# Antibody replacements against a VRR-NUC domain-containing protein

Target, a VRR-NUC domain-containing protein from a marine sediment metagenome: MAAKRKAQQQAPISEKAFQAQIVDAARALSWYVFHVYDSRRSSTGFPDLELIRGATMLRLEVKTEDGVVADEQQAYIDRLNQVKYVVADVVRPSHWDEVLDTLKRAAR

Starting antibody, numbered sequentially along each chain: VH: QVQLVQSGAEVKKPGASVKVSCKASGYTFTSLIINWVRQAPGQGLEWIGWIKLSSSATKYNEKFKGRVTMTRDTSISTAYMELSRLRSDDTAVYYCATGPGLLPYNFDYWGQGTLVTVSS VL: DIQMTQSPSSLSASVGDRVTITCKASQNIYEYLAWFQQKPGKAPKALIYSASSLQSGVPSRFSGSGSGTDFTLTISSLQPEDFATYYCQQNFIYPFTFGQGTKLEIK

Modelled complex:
């Protein structure tokens, strides 16, 4: 029982599953959540998630651990980080603890 | 638990540049946002800016516009703050600070400070 | 820029006293306020984040309150090691700005 759970917890998580994990935690912690279902029809590099709580906005591009960040995606994230009140980053499953800490600690 | 260790004290002449280093340990370096803050002798604290080490994105206090550059070297877990065209009123202790997560406004951990003295 | 004004600039108190330090922002900063303690020759130490959340490892005699423009740091029972200068910081609008500091002396 414990060994099977440990092995499943170590299996690669899909981008979709990781995104859902972030969304579920954000909603449980009272974040307003927007997410893009079809980024092919929006500006190049537009982040997958928009999370708002208090006066904090997070713009998160969700990737698998090995997922490639296109130069255009990184350029958009860099521009977003120049916008007042916006924090933008690429997040991967290995960053889960940091993401959760962020969702918990952001000022209201 | 994060530890931040800064480079040693520096003495500079007006017009020179200084580059202060901040080595991080005890956390994944590239996930940190490093803030830089200075304190002139007997004075309060002044925010200079931050660097996001995952992407090298920066935000600078406009007071230092054109004179400050923040960089990083992930291979040695080190952030840098360079201040150019130094003036005597740039004499201060320069601190790096950081906190957990993705937010630039967590100042949980501070380096020991680096005294920069600018005198002719 | 948001100005942060602390009161008082300095105070003296005895061990065991309840001490209150105030911080006023020049405009609404919601709960984007932190408190720091600094002892002579040392780096600042974080006490409070998000106006009222106690930093890990900070004694429970420290507490923060307020939102909007008016904020308070309270030490419920002053200890000899609390001799220091205390700073508030707004982190709502760039540039982040600090109050001028409050020097606390122990009688």
């Amino acid at each position: 029982m414990a060994a099977k759970r440990k092995a499943q917890q170590q299996a690669p998580i899909s981008e979709k599953a990781f995104q859902a994990q972030i969304v579920d935690a954000a909603r449980a912690l009272s974040w307003y959540v927007f997410h893009v279902y079809d980024s092919r029809r929006s500006s190049t590099g537009f982040p997958d998630l928009e999370l708002i709580r208090g006066a904090t906005m997070l713009r998160l591009e969700v990737k698998t651990e090995d997922g490639v960040v296109a130069d255009e995606q990184q350029a958009y994230i860099d521009r977003l980080n120049q916008v007042k009140y916006v924090v933008a980053d690429v997040v991967r499953p290995s960053h889960w603890d940091e993401v959760l800490d962020t969702l918990k600690r952001a000022a209201r | 638990q994060v530890q931040l260790v800064q480079s040693g004290a520096e003495v500079k002449k007006p017009g020179a540049s200084v580059k202060v280093s901040c080595k991080a340990s005890g956390y994944t370096f590239t996930s940190l946002i490093i803030n830089w803050v200075r304190q002139a002798p007997g004075q309060g604290l002044e925010w200079i800016g931050w660097i996001k080490l995952s992407s090298s994105a920066t935000k600078y206090n406009e007071k230092f516009k054109g004179r400050v550059t923040m960089t990083r070297d992930t291979s040695i877990s080190t952030a840098y703050m360079e201040l150019s065209r130094l003036r005597s009123d740039d004499t201060a202790v320069y601190y790096c600070a950081t906190g957990p997560g993705l937010l630039p406004y967590n100042f949980d951990y501070w380096g020991q400070g680096t005294l920069v003295t600018v005198s002719s | 820029d948001i100005q942060m004004t602390q009161s008082p600039s300095s105070l003296s108190a005895s061990v065991g006293d309840r001490v209150t330090i105030t911080c006023k922002a020049s405009q609404n900063i919601y709960e984007y306020l932190a408190w720091f303690q600094q002892k002579p020759g040392k780096a600042p130490k974080a006490l409070i984040y998000s106006a009222s959340s106690l930093q890990s490892g900070v004694p429970s005699r420290f507490s923060g309150s307020g939102s909007g423009t008016d904020f308070t740091l309270t030490i419920s029972s002053l200890q000899p090691e609390d001799f220091a200068t205390y700073y508030c910081q707004q982190n709502f609008i760039y540039p982040f700005t600090f109050g001028q500091g409050t020097k606390l002396e122990i009688k």

All structures and binding effects here are computed, and only experiments could confirm them.

## The central strand and neighboring helix

What happens with S to N at VH position 54 and F to Y at VL position 92?

Prediction: The pair is expected to help. The longer VH N54 forms a hydrogen bond with target D89, which serine only grazes. VL Y92 stays against target A55 but leaves Y85. Elsewhere, VH K59 gains contacts with target N81 and K84. Neither replacement can be credited alone, and both enter the baseline, the best design so far.

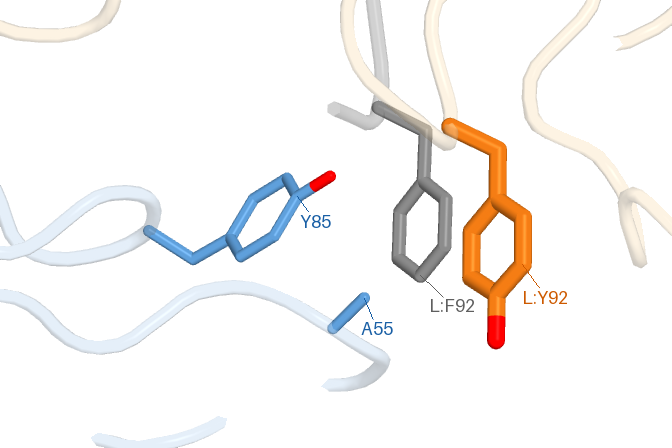
F to Y at VL position 92, with the old side chain gray, the new one orange, and target A55 and Y85 blue. Only one of the repeated predictions is pictured each time, with dashes for its possible hydrogen bonds; the text counts only contacts that most of the models share.

How does G to P at VH position 101 fare?

Prediction: It comes out far behind and is not kept. The glycine in CDR-H3 lightly brushes target E98 and T102. Proline restricts the backbone and may not suit the loop in this setting, but the variant has no reliable modelled placement to confirm that.

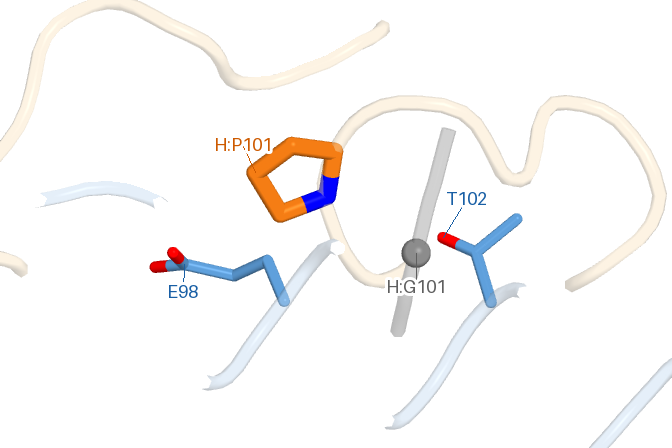
G to P at VH position 101, with target E98 and T102.

What about S to T at VH position 31 with E to R at VL position 31?

Prediction: This variant is expected to reduce affinity sharply, so the baseline stays. VH T31 gains contact with target H95 and a hydrogen bond to E98, while VL R31 remains at the fringe. However, VH T30 loses its hydrogen bond to target H95, and VH K59 releases target N81 and K84. These losses may outweigh the gains.

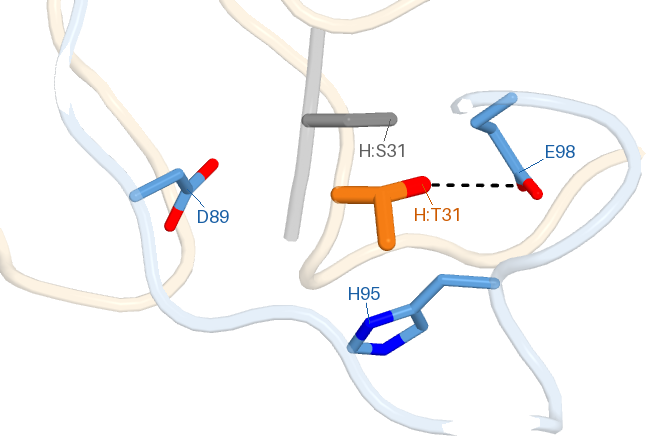
S to T at VH position 31, with target D89, H95 and E98.

What follows from F to Y at VH position 29 and S to G at VH position 31?

Prediction: Together they are expected to enhance affinity, and both join the baseline. Where phenylalanine has no lasting target contact, VH Y29 rests against target H95 and E98 and hydrogen-bonds to D89. VH G31 only skims D89, and VH T30 loses its bond to H95. Tyrosine's ring and hydroxyl plausibly suit this polar patch, though glycine may also help by letting the loop adjust.

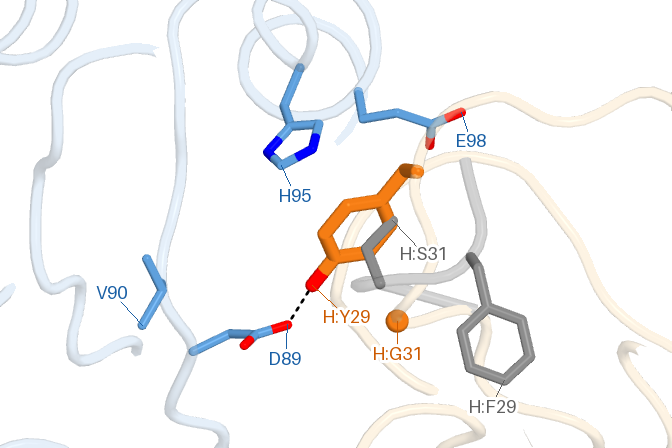
F to Y at VH position 29 and S to G at VH position 31, with the old binder overlaid on the new pose beside target D89, V90, H95 and E98.

## The nonpolar patch and the region around target R105

Does Y to D at VL position 30 change anything?

Prediction: It is expected to hurt, and tyrosine stays. The ring only grazes target R108, and aspartate makes no stable contact despite having the opposite charge to that arginine. Nearby VL Y32 loses its hold on target A55, suggesting that VL Y30 helps position it.

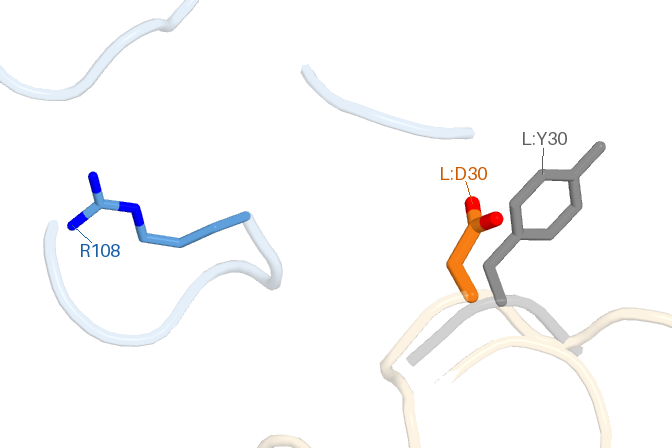
Y to D at VL position 30, with target R108.

How do A to M at VH position 57 and N to Y at VH position 106 compare with the baseline?

Prediction: They come out behind and are dropped. VH M57 touches target N81 just as alanine does. VH Y106 still lies against target R105, but its hydrogen bond goes to D101 instead, and VH P100 loses contact with both. The larger ring may displace that part of the loop.

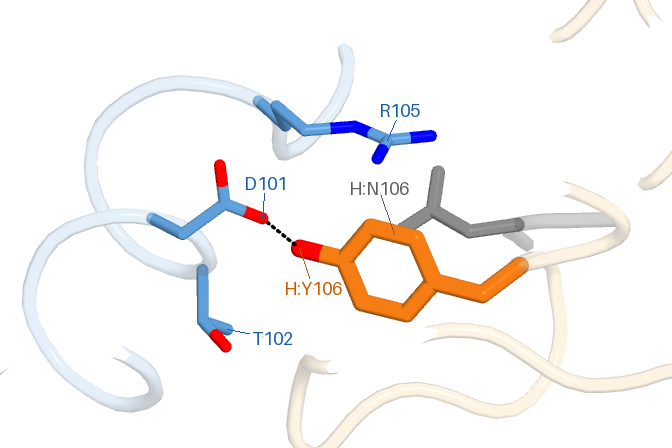
N to Y at VH position 106, with target D101, T102 and R105.

What is the effect of K to S at VH position 52 with L to D at VH position 103?

Prediction: The combination is expected to hurt badly and is set aside. In the baseline, VH K52 forms a salt bridge with target D89, and VH L103 nestles among target T56, L58, V87 and T102. No dependable complex emerges for the variant. Removing the charge pair and putting a carboxylate in a largely nonpolar patch are both plausible causes.

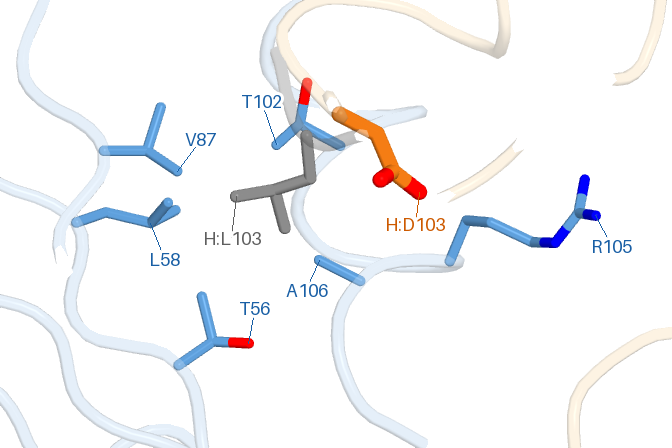
L to D at VH position 103, with target T56, L58, V87, T102, R105 and A106.

What if D to Y at VH position 108 accompanies S to Q at VL position 50?

Prediction: The variant falls far behind, leaving the baseline unchanged. VL Q50 keeps serine's hydrogen bond to the backbone of target R105 and adds one to A106. VH Y108, however, gives up aspartate's salt bridge with R105, and VH N106 loses its hydrogen bond there too. The weaker hold on this arginine may be the main cost, although VL Y32 also leaves target A55.

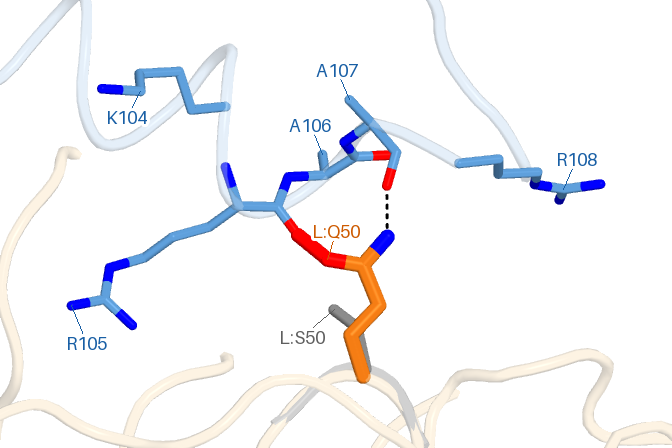
S to Q at VL position 50, with target K104 through R108.

Where do L to R at VH position 102 and Y to H at VL position 32 lead?

Prediction: They are expected to reduce affinity, so neither is kept. VH R102 trades leucine's fit against target V99 and T102 for salt bridges with D89 and E98, while VH K52 and N54 each lose a contact with D89. VL H32 still touches target A107 but lacks tyrosine's hydrogen bonds to A55, T56 and A107. Either crowding around D89 or the smaller VL ring could offset the new charge pairs.

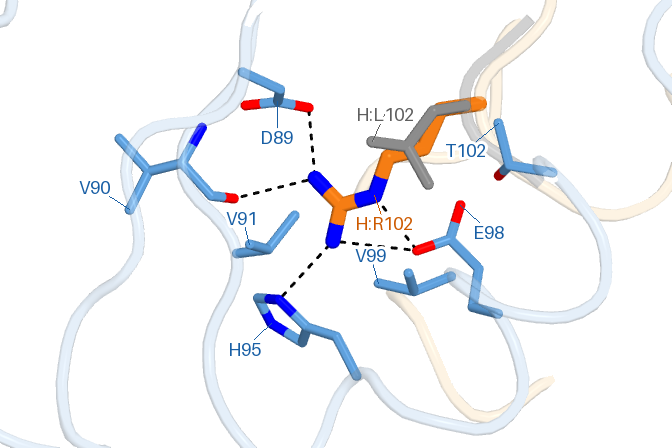
L to R at VH position 102, with target residues including D89, V90, E98 and T102.

What comes of D to A at VH position 108 and Q to L at VL position 55?

Prediction: This pair is expected to hurt greatly, and the baseline stands. Target R105 loses both its salbridge partner, VH D108, and its hydrogen bond from VL Q55. Neither nonpolar substitute keeps a lasting contact, and VH P100 also slips off target D101 and R105. This supports the inference that R105 needs polar partners, without separating the two replacements.

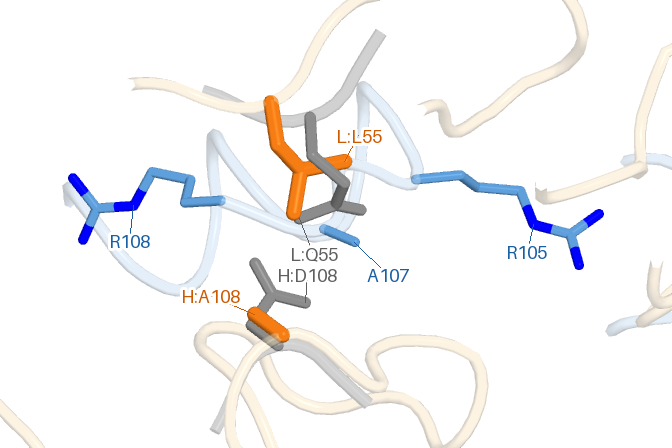
Q to L at VL position 55 and D to A at VH position 108, with target R105, A107 and R108.

How does the design respond to P to Y at VH position 104 and S to W at VL position 50?

Prediction: It comes out far behind, and both are discarded. VH Y104 lies against target Y85 and V87, where proline only brushes V87. VL W50 contacts target A107 and R108 but loses serine's bond to the R105 backbone. VH K59, P100 and L102 also shed contacts, so the bulky rings may disturb the wider fit.

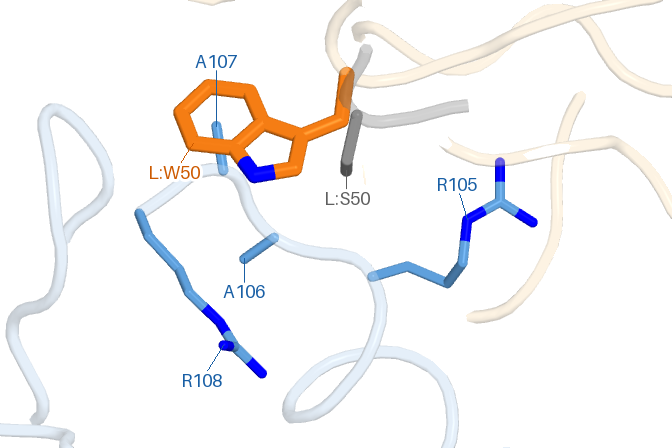
S to W at VL position 50, with target R105 through R108.

## The acidic patch at target D89 and E98

What does G to P at VH position 101 do on the present baseline?

Prediction: Here it is expected to help, and it is carried forward. Proline replaces glycine's backbone hydrogen bond to target E98 with close contact, while the backbones of VH T28 and Y29 gain bonds to E98. VH L102 loses its bond to target T102. Only VH Y29 and G31 distinguish this variant from the earlier proline variant, so the altered CDR-H1 appears to accommodate a stiffer CDR-H3.

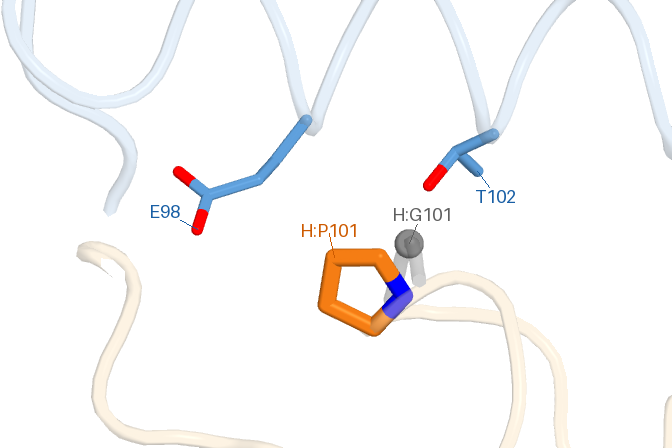
G to P at VH position 101, beside target E98 and T102.

And P to Y at VH position 101?

Prediction: Tyrosine comes out behind, so proline remains. The ring sits against target D101 and R105 instead of E98. Some hydrogen bonds return elsewhere, but the backbones of VH T28 and Y29 lose theirs to target E98, which suggests that this arrangement contributes to proline's advantage.

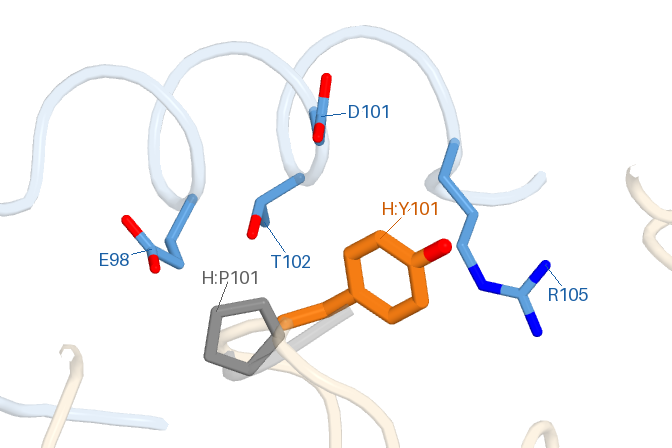
P to Y at VH position 101, with target E98, D101, T102 and R105.

What results from Y to D at VH position 29 with K to Q at VH position 52?

Prediction: These replacements are expected to reduce affinity steeply and are not adopted. In the baseline, VH Y29 spans target D89, H95 and E98, and VH K52 pairs with D89. The variant cannot be placed with confidence, but adding a negative charge and removing a positive one probably suits this acidic surface poorly, as may losing the ring.

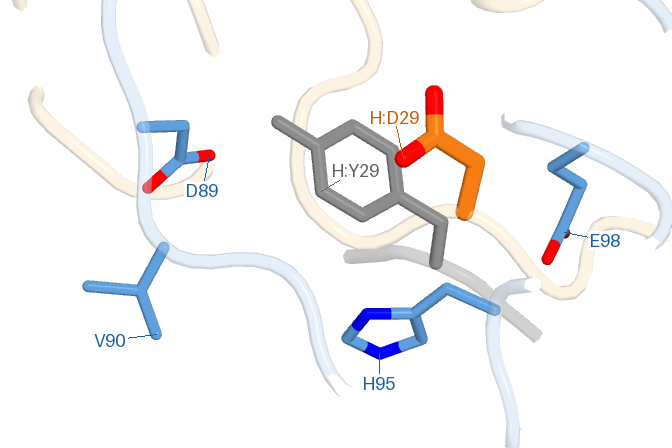
Y to D at VH position 29, with the variant overlaid on the earlier design's pose beside target D89, V90, H95 and E98.

How does N to D at VH position 54 turn out?

Prediction: It comes out about level, and the baseline keeps asparagine. The hydrogen bond to target D89 gives way to two negative charges close together. New contacts, from VH Y29 to target V90 and from VH L102 to target D89, may compensate. The asparagine's bond seems dispensable in this setting.

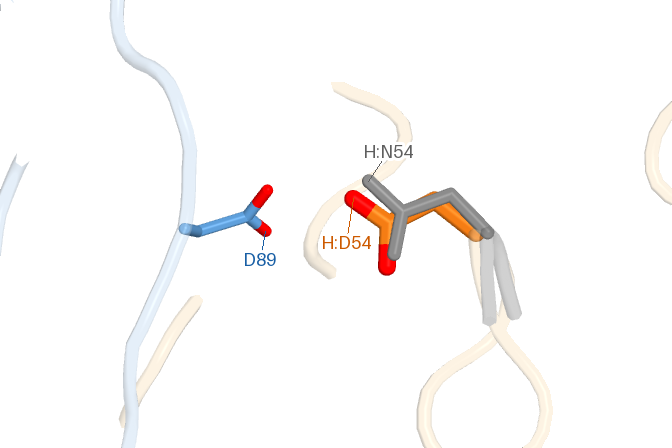
N to D at VH position 54, with target D89.

## The whole interface

The best design comes out far ahead of the start in the prediction, with a confidently modelled interface. In VH it carries F to Y at position 29, S to G at position 31, S to N at position 54 and G to P at position 101. In VL it carries F to Y at position 92.

Its sequence: VH: QVQLVQSGAEVKKPGASVKVSCKASGYTYTGLIINWVRQAPGQGLEWIGWIKLNSSATKYNEKFKGRVTMTRDTSISTAYMELSRLRSDDTAVYYCATGPPLLPYNFDYWGQGTLVTVSS VL: DIQMTQSPSSLSASVGDRVTITCKASQNIYEYLAWFQQKPGKAPKALIYSASSLQSGVPSRFSGSGSGTDFTLTISSLQPEDFATYYCQQNYIYPFTFGQGTKLEIK

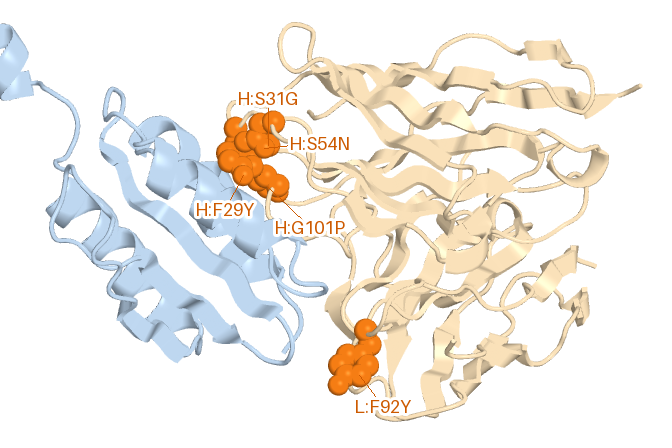
The whole final complex, with the target pale blue, the binder pale orange and side chains that differ from the start as orange spheres.

At target D89 and E98, the predictions favor a positive charge at VH position 52 and a hydrogen-bonding aromatic ring at VH position 29. Proline at VH position 101 is favored only once VH Y29 and G31 are present, while VH position 54 accepts asparagine or aspartate. Around target L58, L60 and T102, they favor nonpolar side chains such as VH L102 and L103. Target R105 appears best served by the acidic VH D108, flanked by VH P100 and VL Y49, and the patch at target A55, T56 and A107 by the tyrosines VL Y32 and VH Y105.

The predictions disfavor aspartate at VH positions 29 and 103 or VL position 30, stripping target D89 or R105 of a charged partner, and adding bulk at VH positions 104 and 106 or VL position 50. Most of these cautions come from paired replacements, so each position's share remains uncertain.